# Mutating a minibinder against 4a-hydroxytetrahydrobiopterin dehydratase

The surface that this binder covers on the 4a-hydroxytetrahydrobiopterin dehydratase of Paenibacillus has three parts. An exposed strand edge offers backbone hydrogen bonds, a neighbouring helix runs from a hydrophobic end to a charged one, and a largely polar corner presents histidines, asparagines and a tryptophan.

Target sequence: MNKLSEEAVTERLEKAEGWSREDGKWISKKYRFSRFLDGVAFVQEVANMAEKELNHHPMIAIDYKLVTLRLTSWNAGGLTELDFTAAARFDAAFEMGTTAQAT

Starting design, a minibinder of 74 residues: SNNRPGVTVTITAEEFRDGNTIEQIIRFQARENGRPDPDRDMEIVIRLSSDDPAELNRDFREASERILGHLRRL

This is the structural model for those sequences.
Amino acid sequence: MNKLSEEAVTERLEKAEGWSREDGKWISKKYRFSRFLDGVAFVQEVANMAEKELNHHPMIAIDYKLVTLRLTSWNAGGLTELDFTAAARFDAAFEMGTTAQAT
Amino acid sequence: SNNRPGVTVTITAEEFRDGNTIEQIIRFQARENGRPDPDRDMEIVIRLSSDDPAELNRDFREASERILGHLRRL
């Protein structure tokens, strides 16, 4: 997977709601939950997708009810298409989880 | 030696106090034995803070058990 140009990163970030550039080579997003253990369950799902489907892992931080995911491609030395594909997949997982919690 | 071939899970924990507030930080790192790969190695950090130690310890234990169990199954 090849490192994206700065223009390509800017373009993809415009379509990645809530994701922002961090430290030049990272993108990050914060997900807020009404209950702590819902955030933990989201992290379990993210880890499962990262391992079994994407073969690409974010850095994951849980600050009580706030989950932060951070993405980069270490082997490419920056951001790649896979980082943005992962971001979209994690967003979809969040939306499905919060829809289930509404009941 | 490892009883769970393929993956090693390392756990570190720290506790800090700031007045009445207690902060606990735990890091879970899962690495495949053999070839380390920073894009495949997994790190999960949990940071909790509260002025109620019983609530803090309960949440911390529950989250740790769920995360550790999950990492060992991946």

All structures and binding effects described here are computed predictions, and none is an experimental observation.

The binder's third strand pairs with the target strand along I60, I62 and Y64. Its helix lies across target F36, L37, V40 and Q44, while the loop carrying binder D39 and R40 reaches the polar corner. Each round applies mutations to the best design so far, called the template. Mutations always refer to the binder.

## Round 1: M42Q, I44F and D59Q

The variant carrying M42Q, I44F and D59Q scores far below the starting design, which remains the template. Originally, M42 rests against target A47 and H57, I44 against target V43 and I60, and D59 against target F36. The variant cannot be placed reliably on the target. A polar amide at 42 or a bulky ring at 44 may fit poorly between the target's helix and strand, but their effects are not separated.

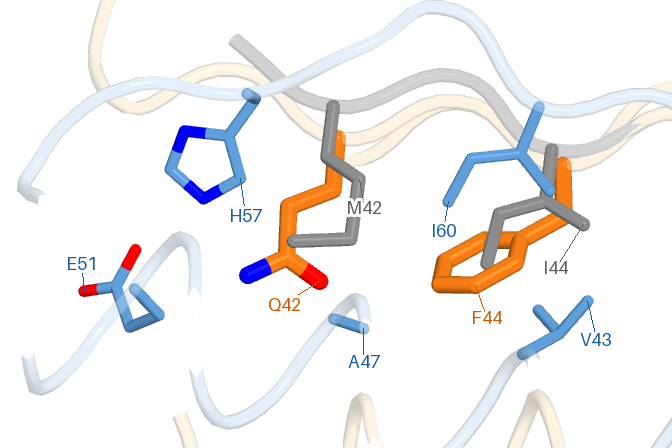
M42Q and I44F, overlaid on the template's pose, with old side chains in gray, new ones in orange and target V43, A47, E51, H57 and I60 in blue. Only one of the repeated predictions is pictured each time, with dashes for its possible hydrogen bonds; only those that persist from model to model count as bonds in the text.

## Round 2: R40S, V45F and H70Y

With R40S, V45F and H70Y, predicted binding is much weaker, and the template stays. R40 in the template forms a salt bridge with target E51 and a hydrogen bond with target N55. V45 pairs through its backbone with target I60 and I62, and H70 bonds to the backbone of target Q44. No dependable binding mode emerges for the variant. Serine lacks the reach and charge of arginine, although either new ring could also contribute.

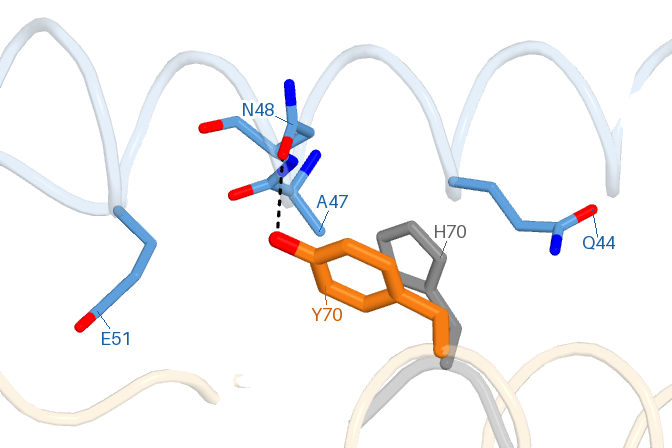
H70Y beside target Q44, A47, N48 and E51.

## Round 3: D39Y, R40T and I46R

Together, D39Y, R40T and I46R come out far behind in the prediction and are dropped. D39 normally nestles among target H56, S73, W74 and N75, accepting hydrogen bonds from the backbone of the last two, while I46 leans on target I62. The variant's placement is uncertain. Plausibly, tyrosine is too large for this corner, threonine cannot reach target E51, and arginine brings charge to a hydrophobic contact.

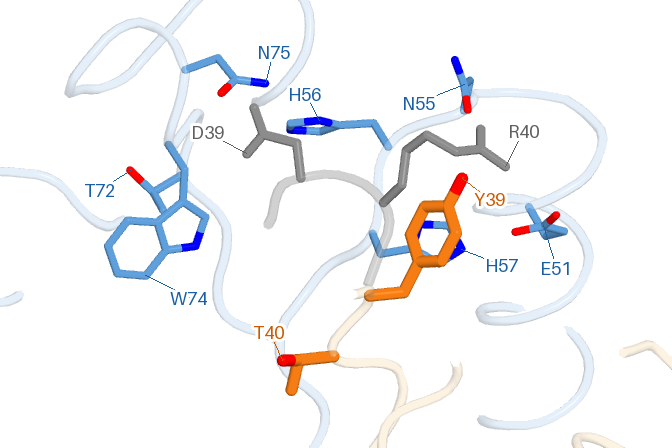
D39Y and R40T, overlaid on the template's pose, with target E51, N55, H56, H57, T72, W74 and N75.

## Round 4: E43S, E62H and L74D

The combination of E43S, E62H and L74D is inferior by the score and is not kept. S43 preserves the backbone bond to target I60, but H62 only grazes target L37, where glutamate made fuller contact. D74 loses leucine's hold on target A47 and E51, and binder H70 moves from target Q44 to N48. Placing a carboxylate near the acidic target E51 is one possible cause.

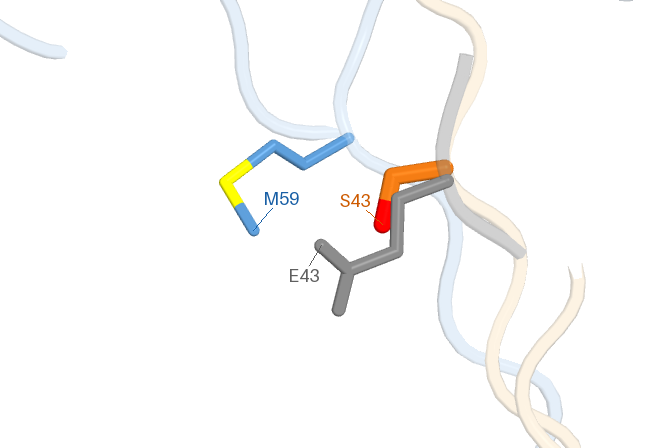
E43S next to target M59.

## Round 5: R66Q

On its own, R66Q is expected to reduce affinity, so arginine stays. This helix residue lies across target L37 and V40, whereas glutamine only brushes them and target Q44. The contacts of binder D37 with target N75 and binder D39 with target H56 also disappear. Arginine's long aliphatic stem probably covers hydrophobic surface that the shorter glutamine leaves open.

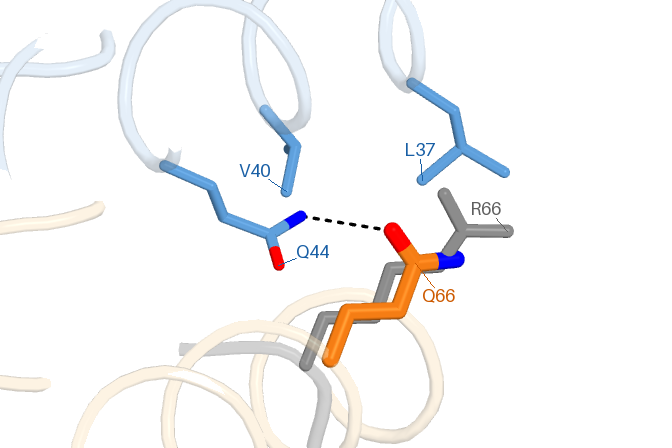
R66Q with target L37, V40 and Q44.

## Round 6: R40H, I44T and L74A

R40H, I44T and L74A score far below the template and are discarded. The original residues meet target E51 and N55, V43 and I60, and A47 and E51, respectively, but the variant has no trustworthy modelled interface. All three replacements are smaller, so a combined loss of reach and hydrophobic burial is a reasonable inference.

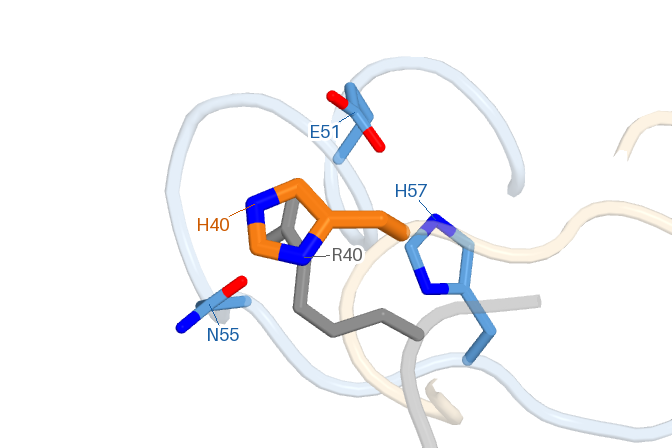
R40H, overlaid on the template's pose, near target E51, N55 and H57.

## Round 7: R47P

The single mutation R47P makes predicted binding much weaker and is rejected. R47 pairs through its backbone with target I62 and Y64 and forms a salt bridge with target D63. With proline, the binder finds no convincing position. Proline has no amide hydrogen to donate and restricts backbone geometry, so it probably disrupts the strand pairing.

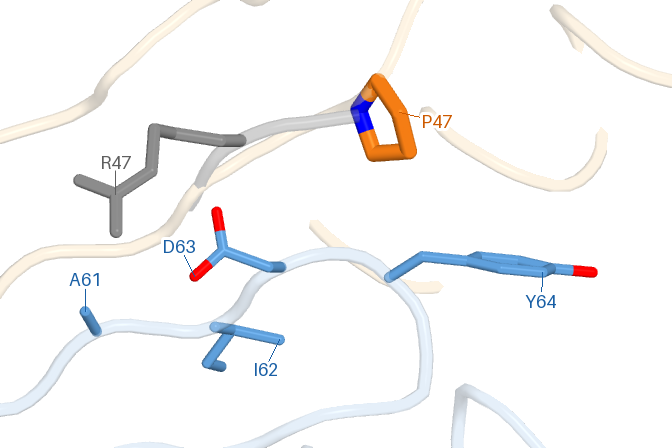
R47P, overlaid on the template's pose, along target A61, I62, D63 and Y64.

## Round 8: I67L

I67L scores about level with the template, which keeps isoleucine. Either side chain reaches from the binder helix to target V40, suggesting that this contact tolerates a change in branching. Binder D37, D39 and R40 lose some contact with the polar corner, at no evident net cost.

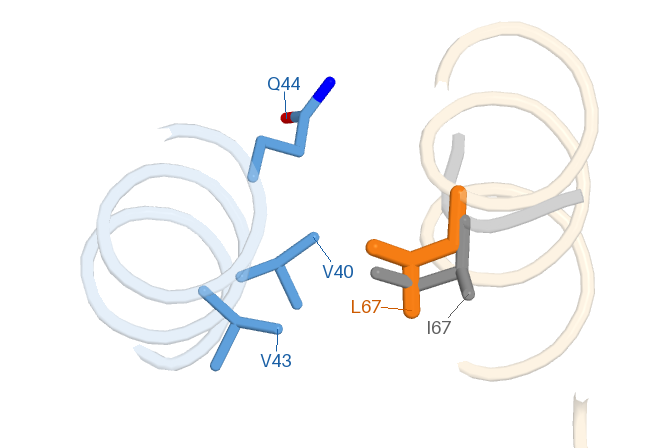
I67L facing target V40, V43 and Q44.

## Round 9: D39E

D39E comes out ahead in the prediction and enters the template. The longer acid still bonds to target H57 and the backbone of target W74, but gives up aspartate's hydrogen bonds to target N75 and its contact with target H56 and S73. The backbone of binder P38 gains a bond to target W74, while binder D37, R40 and E43 lose contacts with target N75, N55 and I60, respectively. These changes do not readily explain the improvement.

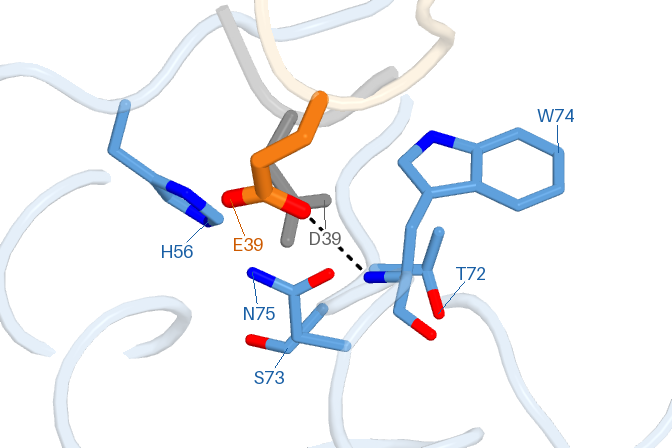
D39E among target H56, T72, S73, W74 and N75.

## Round 10: R40H, M42N and R66Y

Against the new template, R40H, M42N and R66Y are far inferior by the score, and none is retained. Beforehand, R40 bonds to target N55, M42 contacts target A47 and H57, and R66 covers target L37 and V40. Afterwards, the complex is too uncertain to interpret. Exchanging long, flexible side chains for shorter or stiffer ones may spoil the fit in several places.

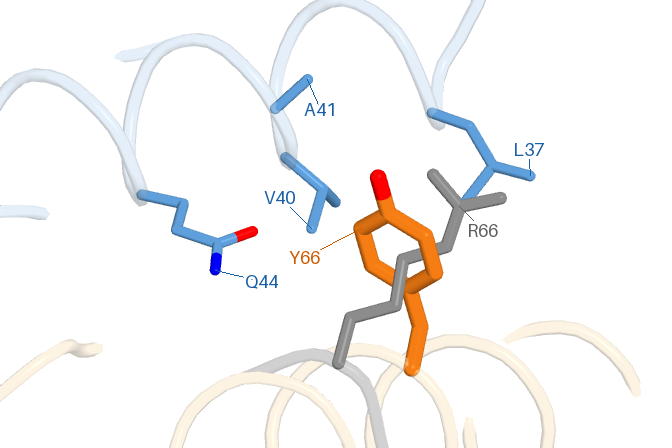
R66Y with target L37, V40, A41 and Q44.

## Round 11: E43A, D59V and E62F

Predicted binding is stronger with E43A, D59V and E62F, and all three join E39 in the template. A43 restores the backbone bond to target I60, while V59 and F62 take over the contacts with target F36 and L37. Binder F28 now meets target E51, and M42 reaches target I60. R66 shifts from target L37 to Q44, I46 leaves target I62, and P38 loses its bond to target W74. Removing acids beside hydrophobic surface may help, though no single mutation can take the credit.

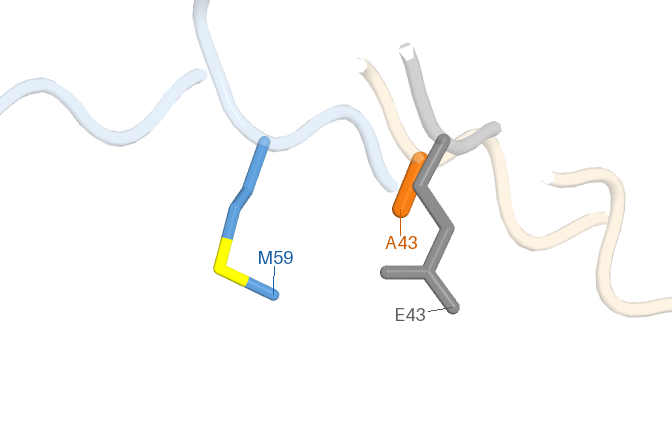
E43A beside target M59.

## Round 12: R40Y

R40Y is expected to reduce affinity greatly, and the template is unchanged. Here arginine lies against target H57, whereas tyrosine only skims target N55 and H57. The binder shifts, and the backbone of E39 loses its bond to target H57. Arginine shows no salt bridge in this template, so its shape and flexibility may matter as well as its charge.

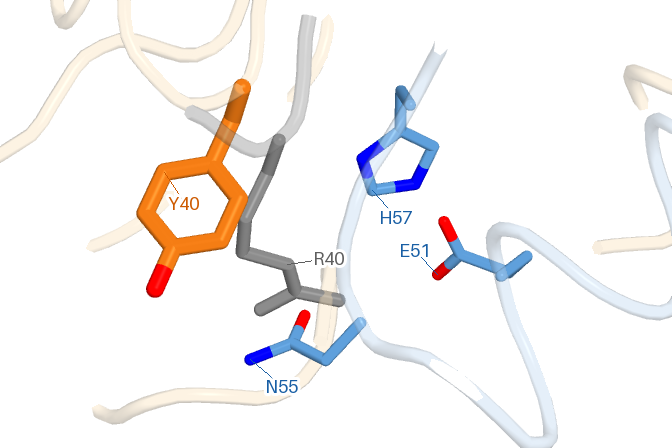
R40Y near target E51, N55 and H57.

## Round 13: A43Q

With A43Q, predicted binding is essentially unchanged, and alanine stays. Glutamine keeps the backbone bond to target I60 and adds contact with target M59. Since that contact brings no clear benefit, this strand position seems to engage the target mainly through its backbone.

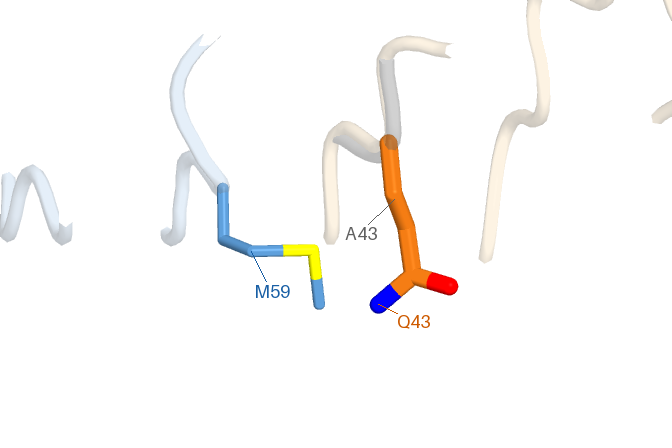
A43Q alongside target M59.

## Round 14: M42I, R47Y and I67T

M42I, R47Y and I67T come out far behind the template and are set aside. In the template, M42 fits among target A47, H57 and I60, R47 pairs with target D63, and I67 touches target V40. The variant yields no reliable arrangement. Branching near the backbone at 42 or polarity at 67 could disturb hydrophobic packing, and the share of R47Y is unknown.

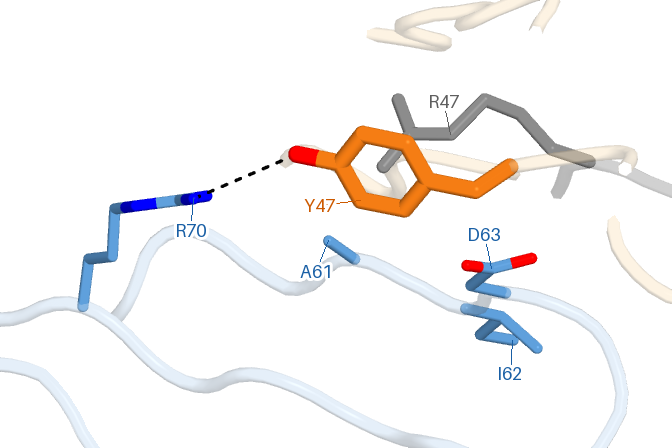
R47Y with target A61, I62, D63 and R70.

## Round 15: F62Y

F62Y scores on a par with the template and is not adopted. Both rings rest on target L37, so the added hydroxyl appears to be tolerated. Binder R66 loses contact with target V40 and Q44, without a clear effect on the outcome.

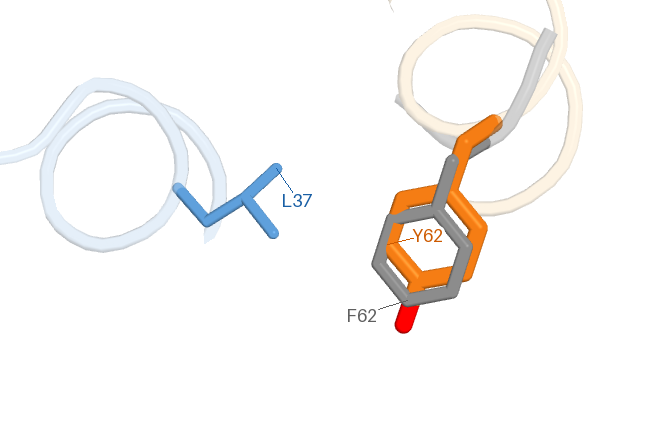
F62Y next to target L37.

## Round 16: E39D, V59D and F62A

The variant with E39D, V59D and F62A is superior by the score and becomes the template. Relative to glutamate, D39 adds contact with target H56, backbone pairing with target H57 and a further hydrogen bond to target N75. D59 meets target F36 as valine did, while A62 scarcely reaches target L37. R40 regains target N55, and R66 returns from target Q44 to L37.

A better seated loop is a tempting explanation, but D39E alone is favorable in round 9. The preference at 39 may therefore depend on the rest of the binder, or the gain may come from the other mutations.

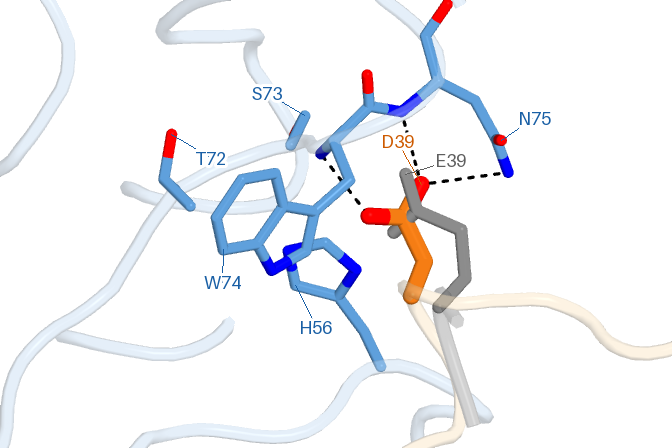
E39D among target H56, T72, S73, W74 and N75.

## Round 17: M42L, L48V and L74N

Predicted binding is far weaker after M42L, L48V and L74N, so the template stands. L42 keeps target H57 and I60 but loses target A47, and V48 keeps target F36 but loses target Y64. N74 gives up target A47, N48 and E51 for a glancing contact with target K52. Binder R40 also loosens from target N55 and H57. V45 gains target A61, and R66 trades target L37 for a bond to target Q44, but these additions apparently cannot offset the thinner hydrophobic packing.

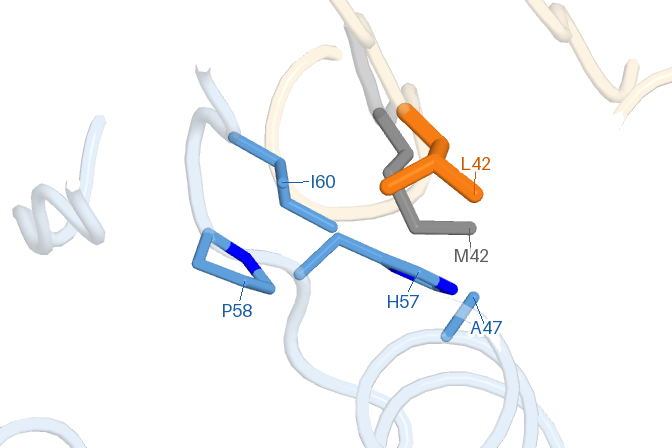
M42L with target A47, H57, P58 and I60.

## Round 18: D41N, R47F and A62D

D41N, R47F and A62D come out about even with the template and are not carried forward. Positions 41 and 62 remain at the fringe, near target H57 and L37, respectively. F47 loses the salt bridge but still lies against target D63 and preserves the backbone bonds to target I62 and Y64. Unless the other mutations compensate, strand pairing matters more here than charge, and an aromatic ring at 47 is unlikely by itself to explain round 14.

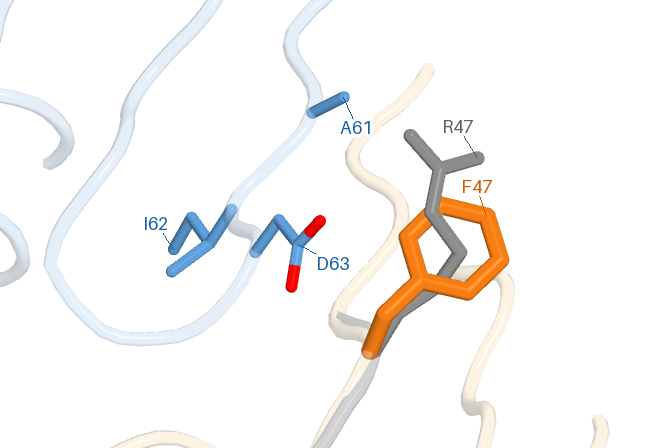
R47F along target A61, I62 and D63.

## The resulting design: E43A and E62A

The best design overall is the template from round 16, which scores far above the start and has a confidently predicted interface.

Final sequence: SNNRPGVTVTITAEEFRDGNTIEQIIRFQARENGRPDPDRDMAIVIRLSSDDPAELNRDFRAASERILGHLRRL

Positions 39 and 59 have both returned to aspartate, leaving E43A and E62A as the only net mutations. Each removes a glutamate near a hydrophobic target residue, M59 or L37, without adding substantial side-chain contact. The pair may let the rest of the binder settle better: binder R4 now bonds to target E51 and N55, F28 meets target E51, and M42 and I67 extend to target I60 and V43, respectively. Neither mutation is tested alone.

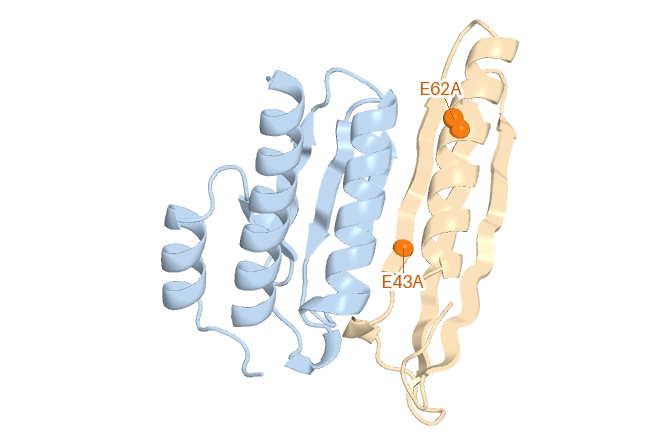
The final complex, with the target in pale blue, the binder in pale orange and the side chains that differ from the start as orange spheres.

## What this target wants from a binder

The predictions favor an intact edge strand, with binder positions 43, 45 and 47 pairing to target I60, I62 and Y64. Alanine and glutamine serve about equally at 43, and phenylalanine appears acceptable in place of arginine at 47.

Beside that strand, they favor hydrophobic side chains with enough reach to cover the target's helix and strand: binder M42, I44, L48 and L74, with isoleucine or leucine at 67. The evidence for the first four comes only from combined mutations. At 66, arginine is preferred to glutamine over target L37 and V40, whereas position 62 needs no large side chain.

At the polar corner, the favored designs carry an acid at 39, facing the backbone of target W74 and N75, and arginine at 40, near target E51, N55 and H57. The clearest things to avoid, according to the predictions, are proline at 47 and tyrosine at 40. Every combination that replaces R40 or M42, or puts a smaller or polar residue at 44, 48, 67 or 74, is also disfavored.